# Designing a nanobody against an LprI family lysozyme inhibitor

The target is a lysozyme inhibitor LprI family protein from Neisseriaceae.

Target sequence: MFALSLSAPARAYDVEIYVDPRCKGLEGIDLADCSFHLREKAEADMKKLYRRAKAYTARKRHLRESQKLWEKFAQYECASQSLSSYAAIDFSFCYVRKMQHREKEIRRMYLYGADE

Starting nanobody, numbered sequentially along the chain: QVQLQESGGGLVQPGGSLRLSCAASGSISSHNVMGWYRQTPGNQRELVATIFDNGFTLYADSLKGRFTISRENAENTVYLQMNSLKPEDTAIYYCKYDAWGGIFSFGGYWGQGTQVTVSS

Predicted starting complex, target first:
């Protein structure tokens, strides 16, 4: 069983990519579709969390500006892994992990006490 | 803010050909993936073919080389050439545009779909 399509062109160098467990065992176009779906879901979840944090926090401008900067950082960092033919797949998994970490930071900084 | 205009669907006999096109306009990212999905009643959309901004393509194995995806990056237009059509290819075909990771452009953008019907 292979995590990556055997029919894909050789990558720039032989580097294994991270594959989210929810997409484990998929190859080729099915892996691509799974990765896009996970990223889209994570983006939707982030948007929902951001709106909740914006409604709750007294630091609304701070939240907005930090999120703008975070987005540029995440996009740039995840895109720099795009030397392979599977750049969009790599980006999707990278961005999902970045969003998971950012969600924890948003909850800690802007929603502290909201669930109390 | 991306709008997708799909065209090229219709009714065709088994063995026939159709060419779908999808033009993306609006706030287009230089880093994107475009693709075609299809959906039959009672089923989830399935990714049929995808083309990356660097020209790399992926296809569903079930197509067995009958479909070809291509794009014209200068015009942000993607095409799906469908040959040797079979009744099981009957579906609504959706174009998808997916930008890499912008907060102000979260998720992908979908066309409204174009019907492809293959029947004798």
């Amino acid at each position: 069983m292979f995590a990556l399509s055997l029919s894909a062109p050789a990558r720039a160098y032989d580097v294994e990519i991270y594959v989210d467990p929810r997409c484990k065992g998929l190859e080729g176009i099915d892996l691509a579709d799974c990765s896009f779906h996970l990223r889209e879901k994570a983006e939707a979840d982030m948007k929902k969390l951001y709106r909740r944090a914006k409604a709750y926090t007294a630091r609304k401008r701070h939240l907005r500006e930090s999120q703008k900067l975070w987005e540029k950082f995440a996009q740039y960092e995840c895109a720099s892994q795009s030397l392979s033919s599977y750049a969009a797949i790599d980006f999707s998994f990278c961005y999902v992990r970045k969003m998971q970490h950012r969600e924890k930071e948003i909850r800690r900084m802007y929603l502290y006490g909201a669930d109390e | 803010q991306v709008q997708l205009q799909e065209s090229g669907g219709g009714l065709v006999q088994p063995g026939g050909s159709l060419r779908l096109s999808c033009a993306a306009s609006g706030s287009i990212s230089s880093h994107n993936v475009m693709g075609w999905y299809r959906q039959t009643p009672g089923n989830q959309r399935e990714l049929v073919a995808t083309i990356f901004d660097n020209g790399f393509t992926l296809y569903a194995d079930s197509l067995k080389g009958r479909f070809t995806i291509s794009r014209e990056n200068a015009e942000n237009t993607v095409y799906l050439q469908m040959n040797s059509l079979k009744p099981e290819d009957t579906a609504i075909y959706y174009c998808k545009y997916d930008a890499w990771g912008g907060i102000f452009s979260f998720g992908g953008y979908w066309g409204q779909g174009t019907q492809v019907t293959v029947s004798s």

All structures and binding effects here are computational predictions, not measurements.

## Step 1: G101R

The G101R variant is predicted to perform worse than the starting design, which remains the current lead. In the binder's CDR3, G101 forms a backbone hydrogen bond to target Y95. With arginine there, no reliable binding arrangement emerges. The long, charged side chain may be hard to fit where glycine sat.

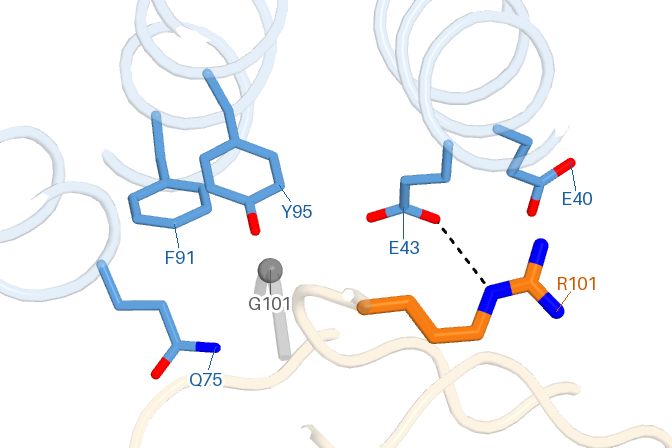
G101R near target E40, E43, Q75, F91 and Y95, with the old side chain gray, the new one orange and target residues blue. Throughout, dashed lines are the polar contacts of just the one model drawn; the text goes by what most predictions agree on, which may be fewer bonds.

## Step 2: W100F

Predicted binding by the W100F variant resembles that of the current lead, so tryptophan stays. This CDR3 residue rests against target A88 and F91. Phenylalanine keeps both contacts and also meets target R39, suggesting that a smaller ring can cover the nonpolar patch in this design.

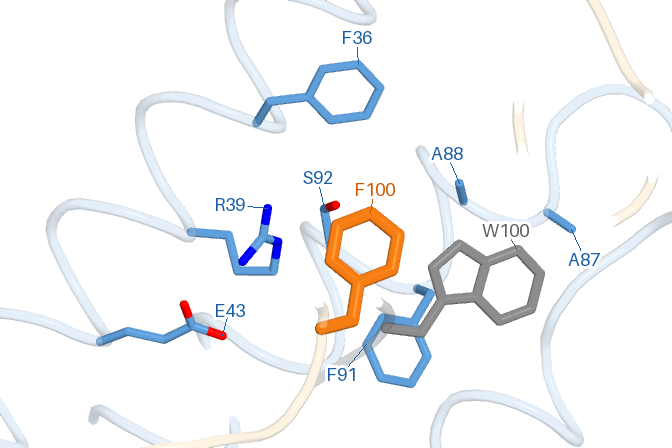
W100F with target F36, R39, A88 and F91.

## Step 3: I103L

I103L is classed as affinity-neutral in the prediction and is not kept. In CDR3, I103 touches target Q67 and makes a backbone hydrogen bond to target E71. Leucine preserves the bond but loses Q67, so that contact probably contributes little.

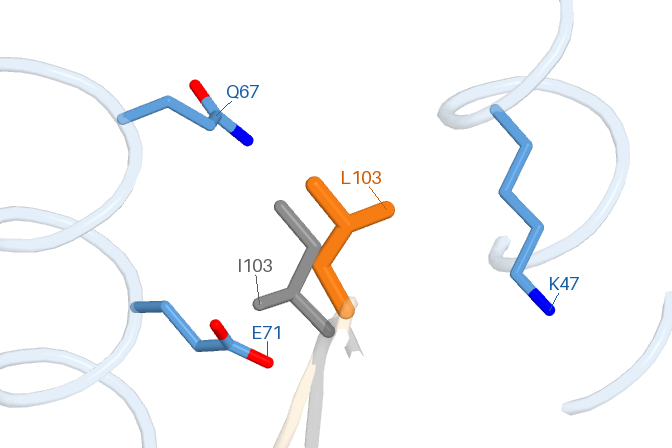
I103L with target K47, Q67 and E71.

## Step 4: G108S

When you put G108S into the binder, predicted affinity rises, and this variant becomes the current lead. The CDR3 glycine only grazes target E40, whereas serine sits against it and forms a hydrogen bond. A small hydroxyl donor suits a carboxylate, which plausibly explains the gain. Elsewhere, binder F106 gains contact with target Y95, while binder I103 loses its bond to target E71.

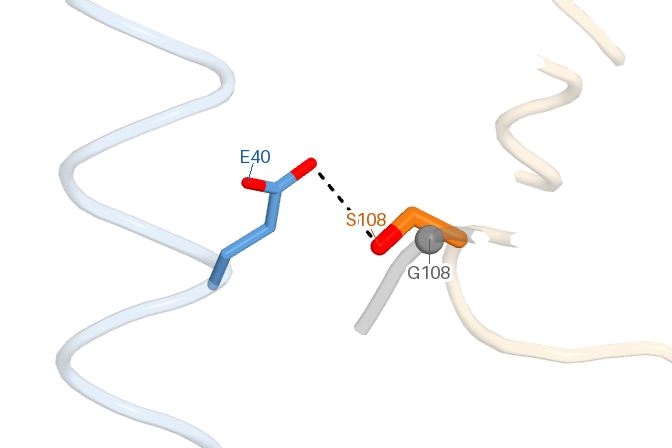
G108S beside target E40.

## Step 5: F56L+K96P

The F56L+K96P variant is predicted to perform far worse than the current lead and is dropped. F56 in CDR2 lies against target S85 and Y86, and K96 in CDR3 forms a salt bridge with target E40. The variant has no dependable docked structure. Leucine removes a ring, while proline removes a charge and restricts the backbone, but their effects cannot be separated.

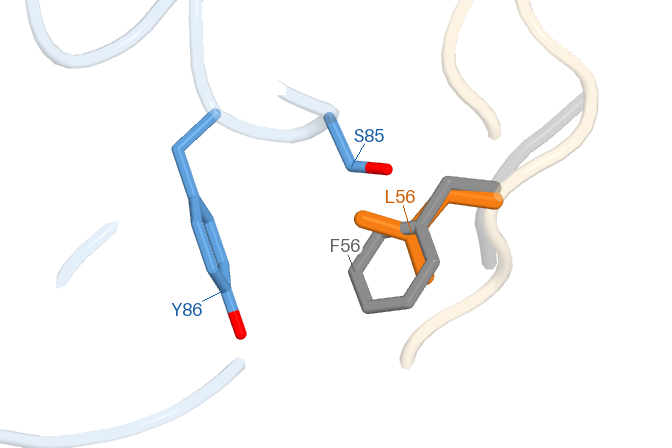
F56L near target S85 and Y86, with the variant laid onto the earlier design's pose.

## Step 6: T50N

Predicted binding by the T50N variant trails far behind the current lead, so threonine stays. T50 in CDR2 touches target I29; with asparagine, the binder cannot be placed with confidence. Threonine offers a methyl group to this hydrophobic neighbor, and a polar amide is probably a poor substitute.

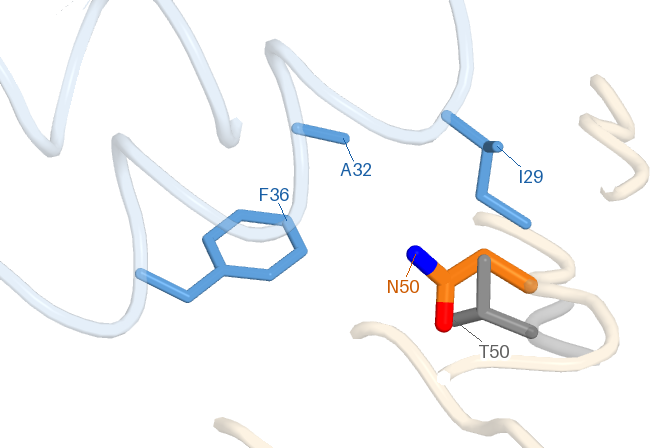
T50N with target I29, A32 and F36.

## Step 7: W100M

W100M is predicted to be affinity-neutral and is not adopted. In the current lead, W100 covers target A87, A88 and F91. Methionine retains A88 and F91, while binder F104 picks up target Q67 and K68. A flexible nonpolar chain seems adequate here, perhaps helped by those added contacts.

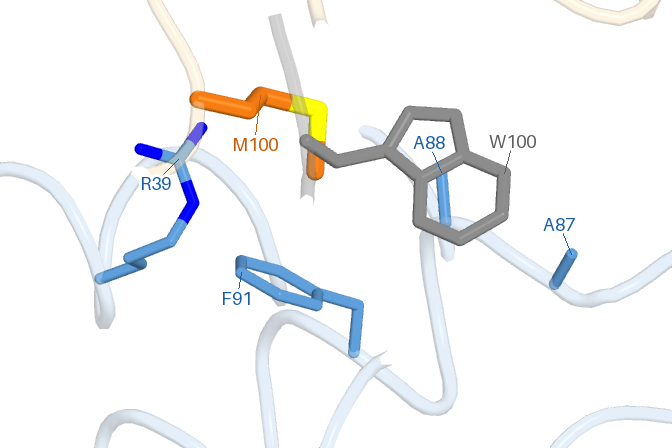
W100M with target R39, A87, A88 and F91.

## Step 8: L58E+S108R

With L58E+S108R in the binder, predicted affinity falls sharply, and neither replacement is kept. L58 in CDR2 contacts target G28 and I29, while binder S108 hydrogen-bonds to target E40. No convincing complex emerges for the variant. Glutamate puts charge against a nonpolar surface, and arginine may be too large for serine's place; either or both could be responsible.

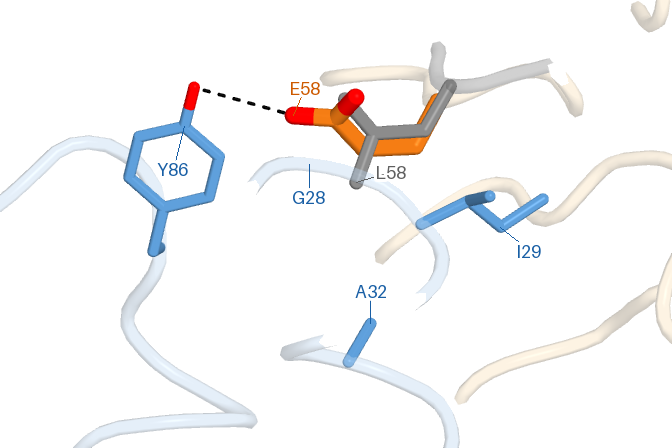
L58E with target G28, I29, A32 and Y86.

## Step 9: G101A

The G101A variant is predicted to perform on par with the current lead, which keeps glycine. Binder G101 now only brushes target F91, and alanine's methyl group makes fuller contact without evident benefit. Together with step 1, this suggests room for a small side chain but not a long, charged one.

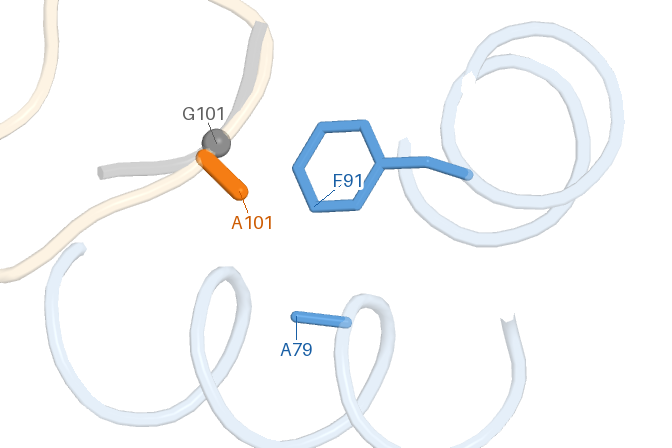
G101A with target A79 and F91.

## Step 10: D98R

Predicted binding by the D98R variant surpasses that of the current lead, and it takes over with S108 retained. In CDR3, D98 forms a salt bridge with target R39 but lies near the like charge of target E40. Arginine instead pairs with E40 and leans on target F36, while binder A99 gains a backbone hydrogen bond to R39. Relief of repulsion may contribute alongside these new contacts.

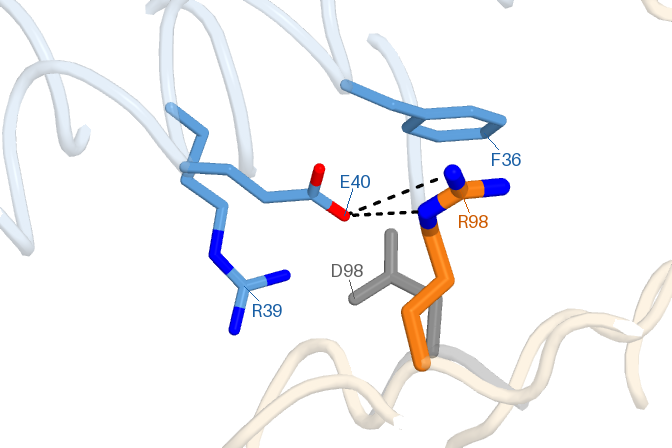
D98R with target F36, R39 and E40.

## Step 11: W100M

On this background, W100M is predicted to be strongly affinity-reducing and is discarded. Methionine again keeps target A88 and F91 and loses A87, but now the binder shifts. In its CDR2, T50 loses target I29, F52 loses target Y86, and N54 loses a hydrogen bond to the target's S85 backbone. The replacement was neutral in step 7, so tryptophan's importance apparently depends on the surrounding sequence.

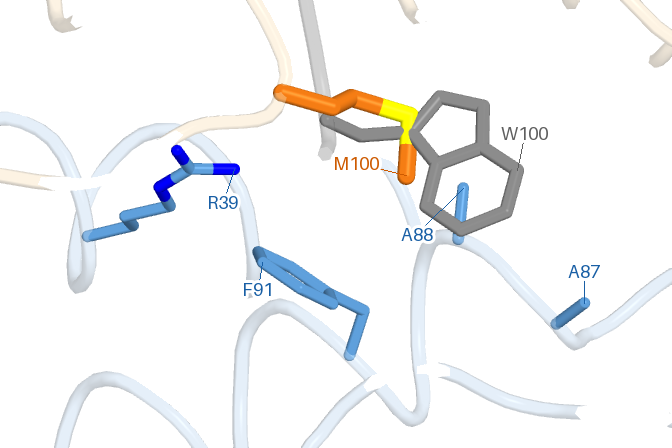
W100M with target R39, A87, A88 and F91.

## Step 12: F56K+R98Q

When you introduce F56K+R98Q, predicted affinity rises, and both replacements enter the current lead. Binder F56 touches target Y86; lysine, with its long hydrocarbon stem, reaches both S85 and Y86. Binder Q98 gives up arginine's contact with target F36 and salt bridge with E40, and rests against target R39. Binder V33 also gains target A88, and binder W100 gains target S82.

Neither replacement can be credited alone. Still, both arginine and glutamine at 98 avoid placing a negative charge beside target E40, which may matter more than a salt bridge.

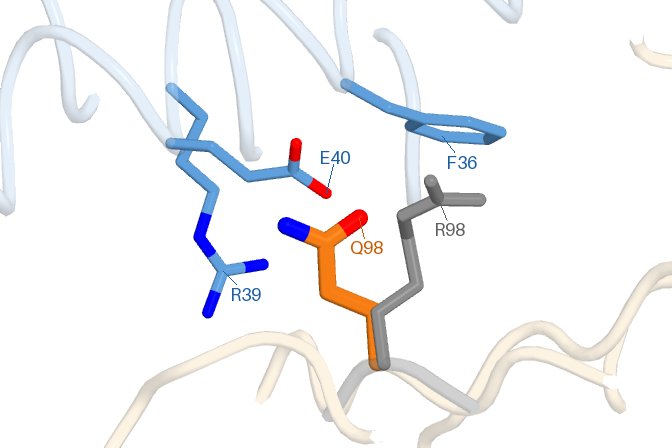
R98Q with target F36, R39 and E40.

## Step 13: W100M

Here the W100M variant is predicted to perform worse than the current lead, so tryptophan remains. Binder W100 now spans target S82, A87, A88 and F91, whereas methionine holds only A88. Binder V33, Q98 and I103 also lose target A88, R39 and Y76, respectively. The broad indole ring may help seat its neighbors in this design.

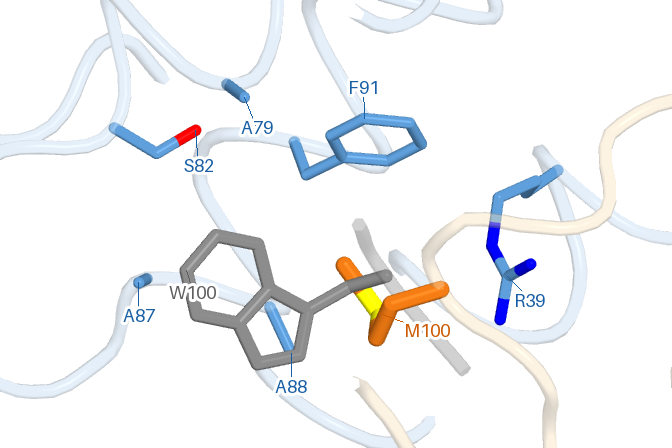
W100M with target S82, A87, A88 and F91.

## Step 14: W100F

Predicted binding by the W100F variant trails that of the current lead, and it is set aside. Phenylalanine keeps target A87, A88 and F91 but misses S82, and binder Q98 loses target R39. A smaller ring sufficed in step 2, but tryptophan's extra reach seems to count now.

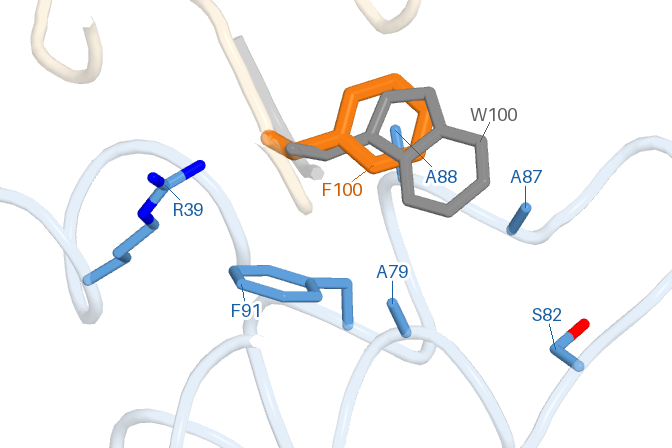
W100F with target R39, S82, A87, A88 and F91.

## Step 15: F52R

F52R is predicted to be strongly affinity-reducing and is rejected. F52 in CDR2 nestles among target F36, Y86, A88 and I89. With arginine, no binding mode is trustworthy, probably because a charge replaces an aromatic ring in largely hydrophobic surroundings.

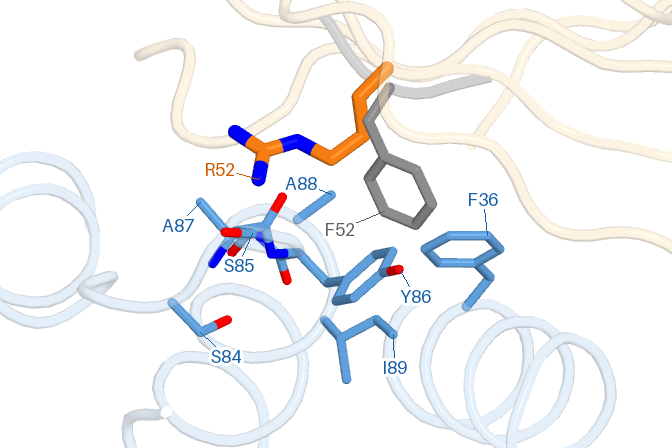
F52R near target F36, Y86, A88 and I89, with the variant laid onto the earlier design's pose.

## Step 16: G102E

When you put G102E into the binder, predicted affinity holds, and the current lead is unchanged. This CDR3 glycine scarcely meets target Q75, while glutamate lies against target Y76. However, binder I103 loses Y76, and binder F106 loses target R39 and F91. The gain and losses may roughly cancel.

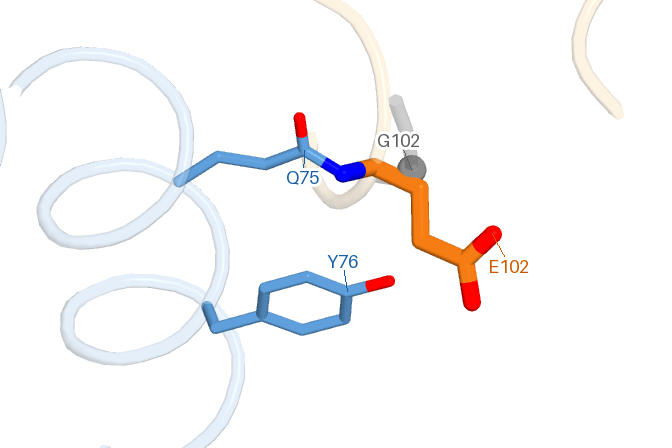
G102E with target Q75 and Y76.

## Step 17: F104L

The F104L variant is predicted to perform on par with the current lead and is not retained. Neither side chain at this CDR3 position touches the target consistently, which probably explains the tolerance. Binder I103 loses target Y76 at no apparent cost.

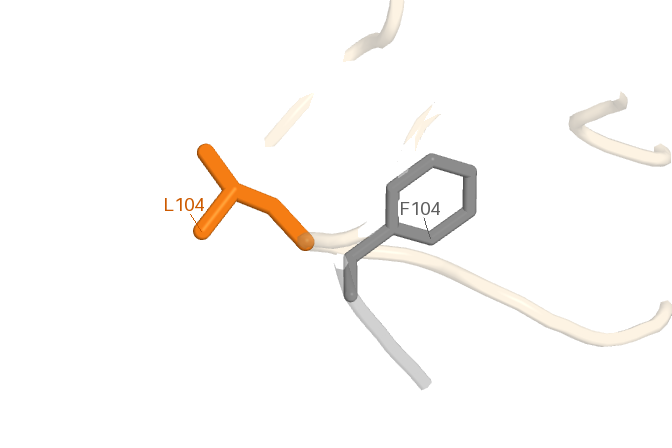
F104L, with no target residue close enough to be drawn.

## The resulting design

The best design overall comes from step 12 and carries F56K+D98Q+G108S relative to the start. It is predicted to bind far better than the starting nanobody, although confidence in its modelled interface is only moderate.

Final sequence: QVQLQESGGGLVQPGGSLRLSCAASGSISSHNVMGWYRQTPGNQRELVATIFDNGKTLYADSLKGRFTISRENAENTVYLQMNSLKPEDTAIYYCKYQAWGGIFSFGSYWGQGTQVTVSS

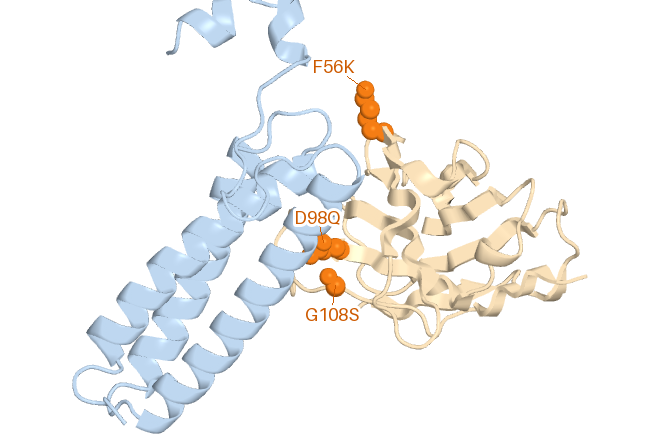
The whole final complex, with the target pale blue, the binder pale orange and side chains that differ from the start as orange spheres.

## What this target wants from a binder

The predictions favor large aromatic side chains on the target's nonpolar surface. Binder F52 fits among target F36, Y86, A88 and I89, and binder W100 covers target S82, A87, A88 and F91. Smaller residues at 100 are tolerated only in the earlier designs. Around target I29, binder L47, T50 and L58 supply nonpolar contact, while binder F106 meets target F91 and Y95.

At target E40, the predictions favor a small hydrogen-bond donor at binder 108, alongside the salt bridge from binder K96. Binder 98 does better as arginine, or as glutamine together with K56, than as aspartate. Hydrogen bonds from binder Y37, N54 and A99 to target D33, S85 and R39, respectively, are also modelled, though untested by replacement.

Binder 101 is best kept small, while 102, 103 and 104 each tolerate the replacement tried. The predictions argue against arginine at 52 or 101, asparagine at 50, and the combinations F56L+K96P and L58E+S108R. They also favor rechecking a neutral replacement whenever the surrounding sequence changes.